This variant series concerns a nanobody (VHH) against the SOS response-associated peptidase from Hyphomicrobiales.

Target sequence, numbered along the chain shown: MSAKVFQSDAPLDERRVIIRRHDGDVEMVELPWGLRLRDGGPGAVNVVRSEGRMFPSHRCLVPASEFRHKSFSFSLAIGDWFYFAGIWQPAIEGWPQAYAILTIEANADIAPFHDRQMAVLTRDQRMAWLDDLVPEEEILRPLPAGTFRVKRHAGTSAQPLLAV

Starting nanobody, numbered sequentially rather than by an antibody scheme: EVQLVESGGGLVQPGGSLRLSCAASGRTSSIWRVGWYRQAPGKGRELVAGIVLDLGVTGYADSVKGRFTISRDNAKNTLYLQMNSLRPEDTAVYYCAFVELPRGGGVGARKTYWGQGTLVTVSS

A model of the two together, with the target as the first chain:
């Protein structure tokens, strides 16, 4: 298969392992990516803008080593894996339990390529997110400049121009 | 880099128990998650149980909750699956899996290390 836009554990239409607090316990669970809005349109919602919103429950951590936009990938400059801040939804009227990833304004490393990014958590923020220990605006914000490394990759349909 | 050897499979009657072991060798410091998968004849491989090492949290497939218990011994670098109250539908080849998240700058696929599998047959 050709490369996917988001590549943490599996292609978009496959179940993925995430971490959540459910029934008082922190657990790993395999859920599909994409929420169904109760009164929304026909498609799944993979990402949700976080600014100005509160997420008092149904939080999750989504593991990844990179994220992508078009022909660019973004990863931690230190070379480690990380978690996205996410939310999950119980099964509703013919739609299975699922998760989505929160987005924030892009940090300085990403902004030249796209004005949004997925919300990346530092390691010491993971439990603060899961357990609602700090306000959303303190934890769901761009990391400092220099945090990300940008790499360009050839897409599956890239057409090189003739070089002289 | 990571080698995995499963053991403990066999033939057992319904209602019986088995304990699977997975001995790991090689470099495991970059492993994010470990677990057991199974594959019944003619079906896809499914996640049975896992442990996220970063947080020490576990997860189980609904079909095995309350019957199976995953654990590990860090000193021996060994992963276990205790299977109780076995049913004919648990018949499958069981695979140990160690999952590494690729470090940045590359193709974003995870890397999974697999053992060769151990057969569990539940039959009267």
């Amino acid at each position: 298969m050709s490369a996917k836009v988001f590549q943490s554990d599996a292609p978009l239409d496959e179940r993925r392992v995430i971490i959540r607090r459910h029934d008082g316990d922190v657990e790993m669970v395999e859920l599909p990516w994409g929420l169904r809005l109760r009164d929304g349109g026909p498609g799944a919602v993979n990402v949700v803008r976080s600014e100005g919103r509160m997420f008092p429950s149904h939080r999750c951590l989504v593991p990844a080593s990179e994220f992508r936009h078009k022909s660019f990938s973004f990863s931690l400059a230190i070379g480690d894996w990380f978690y996205f801040a996410g939310i999950w939804q119980p099964a509703i009227e013919g739609w299975p339990q699922a998760y989505a990833i929160l987005t924030i304004e892009a940090n300085a490393d990403i902004a030249p390529f796209h004005d949004r990014q997925m919300a990346v958590l530092t390691r010491d923020q993971r439990m603060a997110w899961l357990d609602d220990l700090v306000p959303e605006e303190e934890i769901l914000r761009p990391l400092p400049a220099g945090t990300f490394r940008v790499k360009r990759h050839a897409g599956t349909s890239a057409q090189p121009l003739l070089a002289v | 880099e990571v080698q995995l050897v499963e053991s403990g499979g066999g033939l057992v009657q319904p209602g019986g128990s088995l304990r699977l072991s997975c001995a790991a060798s090689g470099r495991t410091s970059s492993i994010w998650r470990v677990g057991w998968y199974r594959q019944a004849p003619g079906k896809g491989r499914e996640l049975v149980a896992g442990i996220v090492l970063d947080l020490g949290v576990t997860g189980y497939a609904d079909s095995v909750k309350g019957r199976f218990t995953i654990s590990r011994d860090n000193a021996k670098n060994t992963l276990y699956l205790q299977m109780n109250s076995l049913r004919p539908e648990d018949t499958a080849v069981y695979y140990c899996a160690f999952v590494e998240l690729p470090r940045g700058g590359g193709v974003g696929a995870r890397k999974t290390y697999w053992g060769q599998g151990t057969l569990v047959t539940v039959s009267s």

Every structure and outcome below is a model's prediction; none has been tested at the bench.

## Gly50Leu/Thr58Ser

Problem: The reference is the starting nanobody. In its CDR2, Gly50 makes only marginal contact with target Met28, while Thr58 pairs with Met28 backbone to backbone. What happens with Gly50Leu/Thr58Ser?

Solution: Predicted binding is far weaker, and the starting nanobody remains the reference. The model finds no dependable placement for the variant, so its new contacts cannot be read. Leucine's added bulk beside Met28 may be the difficulty, though the two substitutions are not separated.

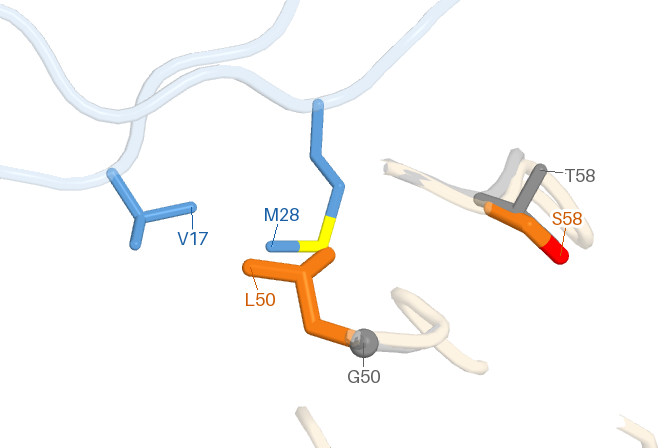
Gly50Leu/Thr58Ser laid onto the earlier design's pose, with the old side chains in gray, the new ones in orange and target residues Val17 and Met28 in blue. In every panel, a dashed line is a polar contact in that particular model; the discussion ignores those that don't recur across predictions.

## Trp32Ile/Gly105Trp/Gly106Phe

Problem: Trp32, in CDR1, lies against target residues Val17, Pro63 and Trp81. In CDR3, the backbone of Gly105 hydrogen-bonds to Ser75, and Gly106 lightly brushes Glu66 and Arg68. How does Trp32Ile/Gly105Trp/Gly106Phe compare with the starting nanobody?

Solution: It is a much poorer predicted binder, and none of the three changes is kept. No reliable bound arrangement emerges. Isoleucine keeps some greasy surface but loses the aromatic ring that faced Trp81, which may contribute; the two large CDR3 side chains could matter as well.

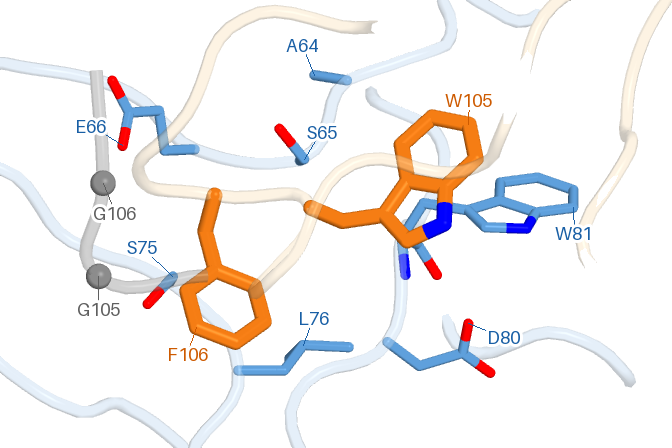
Gly105Trp/Gly106Phe laid onto the earlier design's pose, near target residues Ser65, Glu66, Ser75 and Trp81.

## Gly50Leu/Leu55Phe/Arg103Tyr

Problem: The reference is still the starting nanobody. Gly50 sits at the edge of Met28, Leu55 in CDR2 rests on Ile19 and Arg126, and Arg103 in CDR3 grazes Gly79. Does Gly50Leu/Leu55Phe/Arg103Tyr help?

Solution: The combination is expected to hurt badly, so the reference stands. The predicted pose is too uncertain to show what the new residues touch. One possible reason is size: leucine and phenylalanine both enlarge CDR2 where it meets the target.

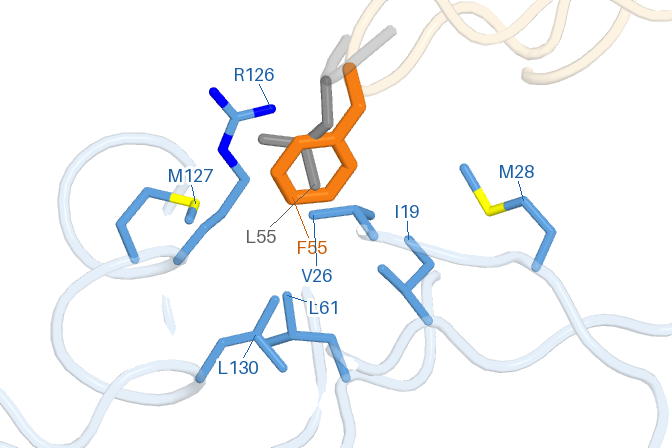
Leu55Phe near target residues Ile19, Met28, Arg126 and Met127.

## Gly50Ile/Gly108Tyr/Arg110Phe

Problem: Gly50 makes slight contact with Met28, and Gly108, in CDR3, does the same with Glu66. Arg110, also in CDR3, has no lasting target contact. What does Gly50Ile/Gly108Tyr/Arg110Phe do to the starting nanobody?

Solution: By the score, the variant is greatly inferior, and the starting nanobody is retained. The model cannot place it with confidence. Bulky side chains replace two glycines close to the target, so crowding is a plausible cause, but the responsible position is unknown.

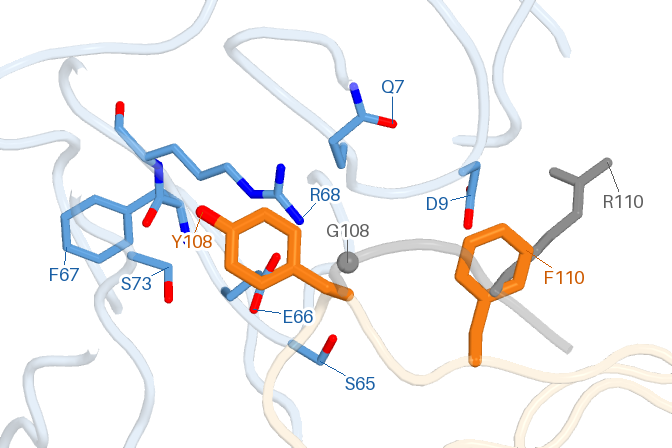
Gly108Tyr/Arg110Phe laid onto the earlier design's pose, near target residues Asp9, Glu66, Phe67 and Arg68.

## Leu55Phe/Gly59Tyr/Gly108Glu

Problem: Leu55 covers parts of Ile19 and Arg126. Gly59, in CDR2, lies just within reach of Met28, and Gly108 within reach of Glu66. Is Leu55Phe/Gly59Tyr/Gly108Glu stronger or weaker than the starting nanobody?

Solution: It is expected to be a much weaker binder, leaving the reference unchanged. Its interface is not resolved with any certainty. Glutamate at 108 would bring a negative charge towards Glu66, a likely source of repulsion, although the larger CDR2 residues may also contribute.

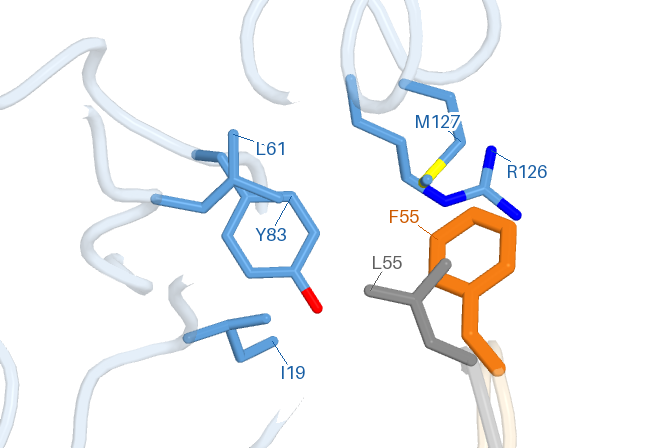
Leu55Phe laid onto the earlier design's pose, near target residues Ile19, Leu61, Tyr83 and Arg126.

## Arg103Lys/Lys111Tyr

Problem: In CDR3 of the starting nanobody, Arg103 touches Gly79 only lightly, and Lys111 has no steady contact with the target. What follows from Arg103Lys/Lys111Tyr?

Solution: Predicted binding is stronger, and this variant becomes the new reference, carrying Lys103 and Tyr111 forward. Lys103 now rests more firmly against Gly79 while keeping the positive charge, which may account for part of the gain. Tyr111 still has no steady target contact, so the contacts do not explain its share.

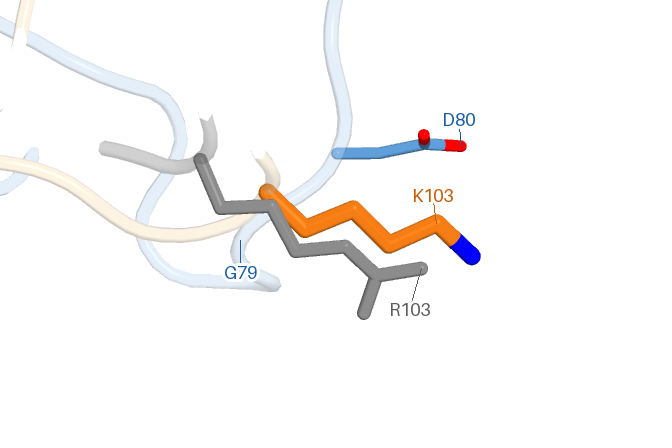
Arg103Lys near target residues Gly79 and Asp80.

## Trp32Lys/Val52Leu/Gly106Gln

Problem: In the new reference, Trp32 covers Val17, Pro63 and Trp81 and also hydrogen-bonds to Tyr83. Val52, in CDR2, nestles against Ile19 and Met28, and Gly106 skims Glu66 and Arg68. How does Trp32Lys/Val52Leu/Gly106Gln fare?

Solution: It is a far poorer predicted binder than the reference, which keeps its place. No trustworthy pose is available to reveal replacement contacts. Lysine puts a flexible, charged chain where an aromatic one met nonpolar residues, a probable mismatch, but the other two changes cannot be cleared.

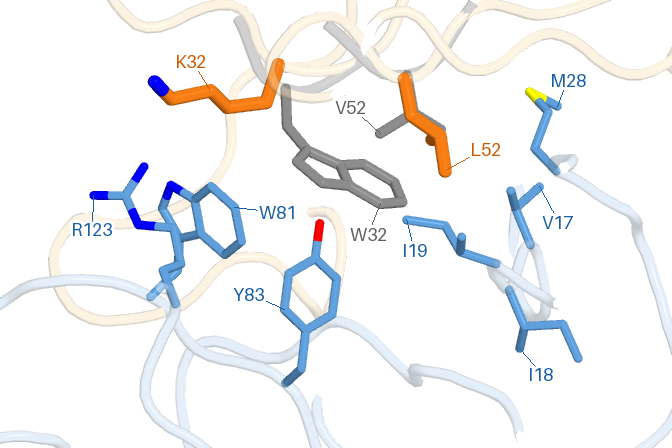
Trp32Lys/Val52Leu laid onto the earlier design's pose, near target residues Val17, Ile19, Met28, Trp81 and Tyr83.

## Gly50Tyr/Gly59Lys

Problem: Both glycines belong to CDR2, and both make faint contact with target Met28. Starting from the Lys103/Tyr111 reference, what is the effect of Gly50Tyr/Gly59Lys?

Solution: The pair is expected to hurt severely, and both glycines stay. The computed binding position is unreliable. Two long side chains now compete for space around one methionine, so steric crowding is the simplest inference; which substitution costs more is not shown.

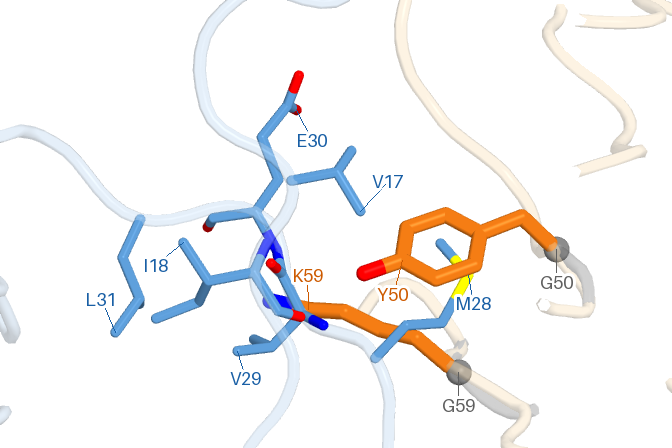
Gly50Tyr/Gly59Lys laid onto the earlier design's pose, near target residues Val17, Met28 and Glu30.

## Val52Asn/Asp54Tyr/Val107Tyr

Problem: Val52 contacts Ile19 and Met28. Asp54, in CDR2, lies against Trp81, Tyr83 and Arg126, with a hydrogen bond to Tyr83 and a salt bridge with Arg126. Val107, in CDR3, comes close to Glu66. Can Val52Asn/Asp54Tyr/Val107Tyr improve the reference?

Solution: No: predicted binding is much weaker, and nothing is carried forward. The model offers no settled view of the new interface. Tyrosine lacks the negative charge that aspartate offers Arg126, a likely loss, while polar asparagine may also suit Ile19 and Met28 poorly.

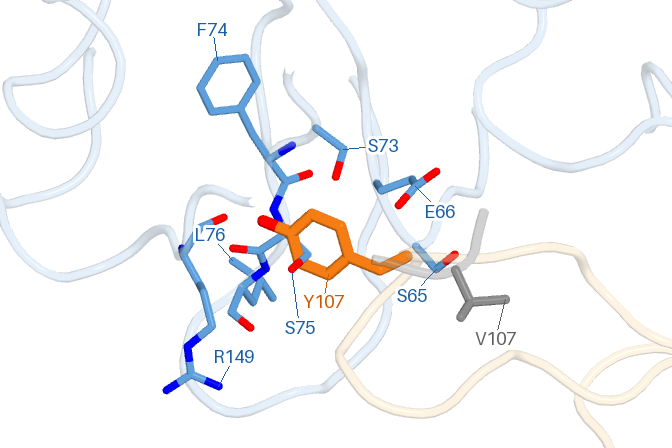
Val107Tyr laid onto the earlier design's pose, near target residues Ser65, Glu66, Ser75 and Arg149.

## Asp54Ser/Gly59His/Gly106Trp

Problem: Asp54 joins Tyr83 through a hydrogen bond and Arg126 through a salt bridge. Gly59 is at the margin of Met28, and Gly106 at the margin of Glu66 and Arg68. What does Asp54Ser/Gly59His/Gly106Trp change?

Solution: The variant is vastly inferior by the score, so the Lys103/Tyr111 design remains the reference. Its position on the target is left unresolved. Serine can still form hydrogen bonds but cannot supply aspartate's charge, which plausibly weakens the link to Arg126; the bulkier residues at 59 and 106 confound the result.

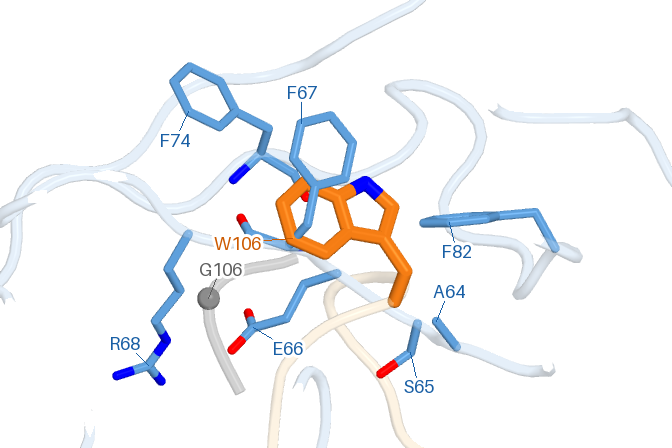
Gly106Trp laid onto the earlier design's pose, near target residues Ser65, Glu66, Arg68 and Phe74.

## Ile51Val/Leu55Glu/Val107Tyr

Problem: Ile51, in CDR2, has slight contact with Met28. Leu55 covers Ile19, Arg126 and Met127, and Val107 touches the edge of Glu66. Is Ile51Val/Leu55Glu/Val107Tyr a better binder than the reference?

Solution: It is expected to be a far weaker one, and the reference does not move. No new contacts can be assigned with confidence. Glutamate could in principle attract Arg126, but its charge is a poor match for Ile19 and Met127, which may outweigh that attraction.

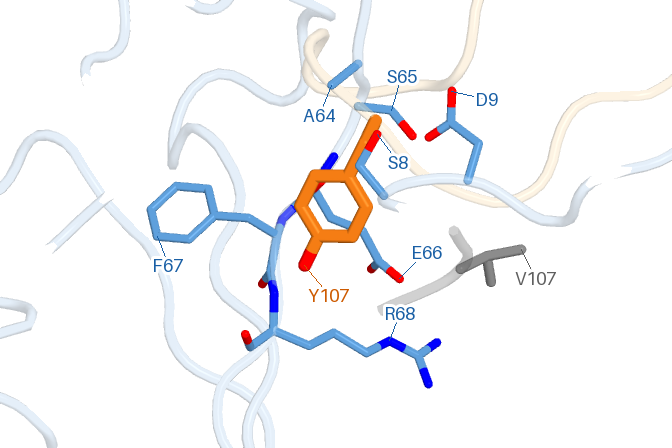
Val107Tyr laid onto the earlier design's pose, near target residues Asp9, Ser65, Glu66 and Arg68.

## Thr58Ile/Gly108Tyr/Arg110Ser

Problem: In the reference, Thr58 pairs with Met28 through the backbones. Gly108 lightly meets Ser8, Asp9 and Ala10, and Arg110 forms a salt bridge with Glu14. What happens with Thr58Ile/Gly108Tyr/Arg110Ser?

Solution: Predicted binding is much weaker, and the substitutions are dropped. This time a pose can be read, and it has shifted. Tyr108 rests on Ala10 and its backbone hydrogen-bonds to Arg16, but Ile58 has only loose contact with Val26, Glu27 and Met28, and Ser110 has none that lasts. Trp32 also loses its hydrogen bond to Tyr83. The lost hydrogen bonds at 58 and 32 may outweigh what Tyr108 gains.

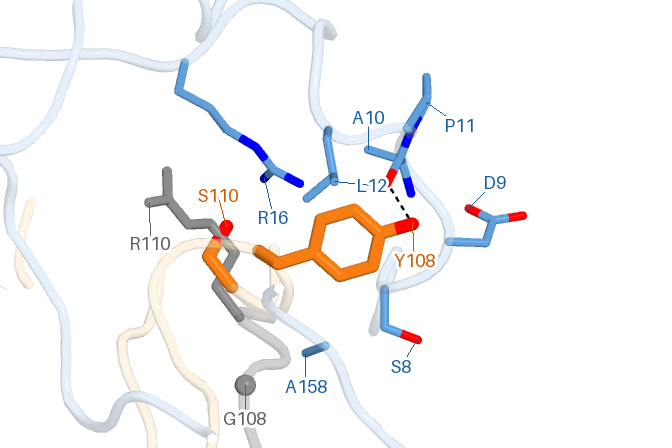
Gly108Tyr/Arg110Ser with the old binder laid onto the new pose, near target residues Ser8, Asp9, Ala10 and Arg16.

## Asp54Glu/Val107Ala

Problem: Asp54 binds Tyr83 and Arg126 as before, and Val107 stays at the fringe of Glu66. Does Asp54Glu/Val107Ala, which preserves the charge at 54, match the reference?

Solution: It is a far poorer predicted binder, and Asp54 and Val107 are kept. Glu54 still meets Trp81 but exchanges Arg126 for a salt bridge with Arg123 and loses Tyr83. Ala107 makes weak contact with Glu66, Lys151 and His153, and Trp32 loses its hydrogen bond to Tyr83. Glutamate's extra length probably redirects the charge, though the share due to Val107Ala is unknown.

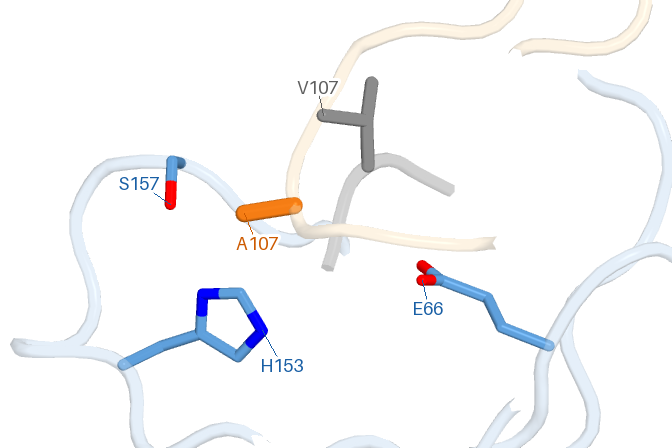
Val107Ala near target residues Glu66, His153 and Ser157.

## Trp32Phe/Val52Ile

Problem: Trp32 covers Val17, Pro63 and Trp81 and hydrogen-bonds to Tyr83; Val52 lies against Ile19 and Met28. What does the conservative pair Trp32Phe/Val52Ile do?

Solution: Even these modest changes are expected to hurt a great deal, so the reference survives. The variant's pose cannot be trusted. Phenylalanine is aromatic but smaller than tryptophan and has no side-chain hydrogen-bonding group, a reasonable explanation that Val52Ile leaves unproven.

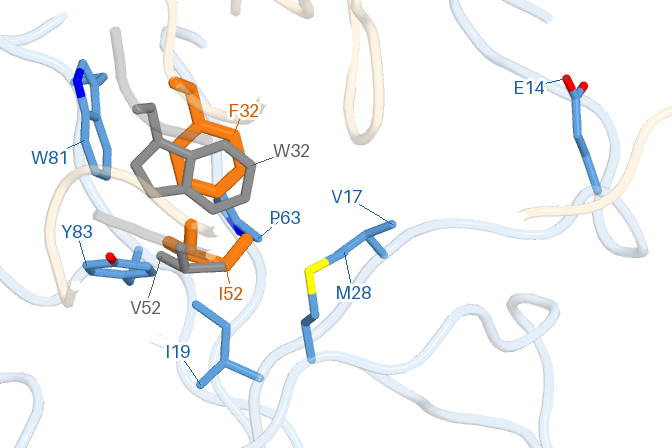
Trp32Phe/Val52Ile near target residues Val17, Ile19, Met28, Trp81 and Tyr83.

## Leu55Arg/Gly106Leu/Gly108Glu

Problem: Leu55 rests on Ile19, Arg126 and Met127. Gly106 lightly contacts Glu66 and Arg68, and Gly108 lightly contacts Ser8, Asp9 and Ala10. How does Leu55Arg/Gly106Leu/Gly108Glu compare?

Solution: By the score it is heavily inferior, and the reference is again unchanged. Where the variant would sit remains unclear. Arginine at 55 faces a like charge on Arg126, and glutamate at 108 faces one on Asp9, so repulsion is a sensible inference, without showing which change dominates.

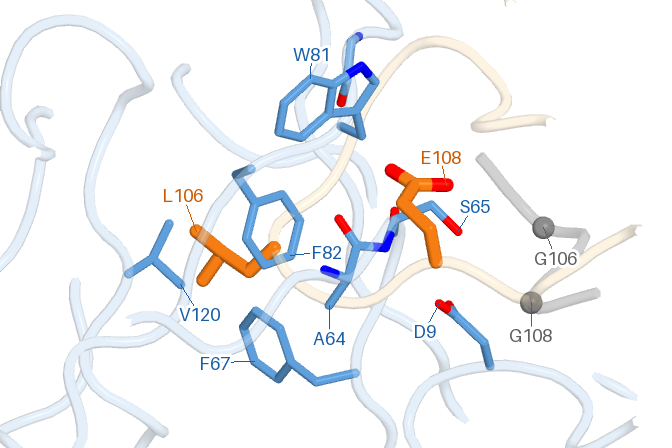
Gly106Leu/Gly108Glu laid onto the earlier design's pose, near target residues Asp9, Ser65, Phe67 and Trp81.

## Leu101Arg/Gly105Glu/Arg110Pro

Problem: Three CDR3 positions change together. In the reference, Leu101 covers Pro63 and Trp81, Gly105 has no steady target contact, and Arg110 forms a salt bridge with Glu14. What is the result of Leu101Arg/Gly105Glu/Arg110Pro?

Solution: The variant is a better predicted binder and becomes the reference. Arg101 gains a salt bridge with Asp80 and stays against Trp81, Glu105 makes slight contact with Lys151, and Pro110 has no steady contact. The pose shifts: Val57 reaches Ile19, Lys65 forms a salt bridge with Glu27, and Pro102 meets Ala64, while Asp54 packs less closely with Arg126. The new charge pairs probably help offset the lost Glu14 bridge, but no single substitution can take the credit.

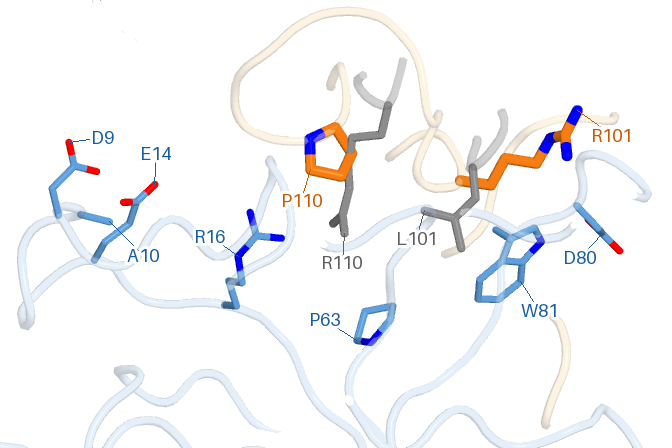
Leu101Arg/Arg110Pro near target residues Glu14, Pro63, Asp80 and Trp81.

## The design after the last trial

The last variant is the best overall. It carries Leu101Arg/Arg103Lys/Gly105Glu/Arg110Pro/Lys111Tyr and is expected to be a far stronger binder than the starting nanobody.

Final nanobody: EVQLVESGGGLVQPGGSLRLSCAASGRTSSIWRVGWYRQAPGKGRELVAGIVLDLGVTGYADSVKGRFTISRDNAKNTLYLQMNSLRPEDTAVYYCAFVERPKGEGVGAPYTYWGQGTLVTVSS

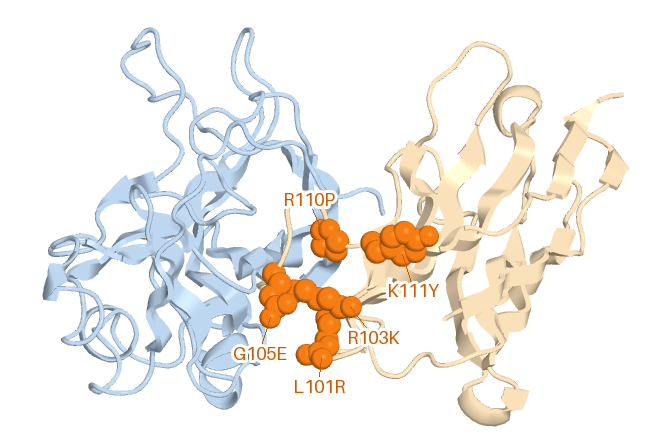
The whole final complex, with the target in pale blue, the binder in pale orange and the side chains that differ from the start as orange spheres.

## What this target wants from a binder

Problem: Which positions carry the interface, and what does each need?

Solution: The predictions favor keeping Trp32 as a broad aromatic over Val17, Pro63 and Trp81, with a hydrogen bond to Tyr83; isoleucine, lysine and phenylalanine all appear in losing variants. They favor compact, nonpolar Val52 against Ile19 and Met28, and Leu55 against Ile19 and neighboring residues, rather than larger or charged replacements. Asp54 suits Tyr83 and Arg126 through both charge and length. Thr58 is worth keeping for its backbone pairing with Met28.

At the edge of CDR3, a positive residue at 101 can pair with Asp80 while lying against Trp81. Lysine at 103 also belongs to the best design, where its backbone hydrogen-bonds to Ser65. Lys65 adds a charge pair with Glu27.

Bulk at Gly50, Gly59, Gly106 or Gly108 is best avoided, as is negative charge at 108, near Asp9 and Glu66. These are cautious lessons: every trial combined substitutions, so no position's effect is isolated, and the benefits of Tyr111 and Pro110 remain unexplained by direct contacts.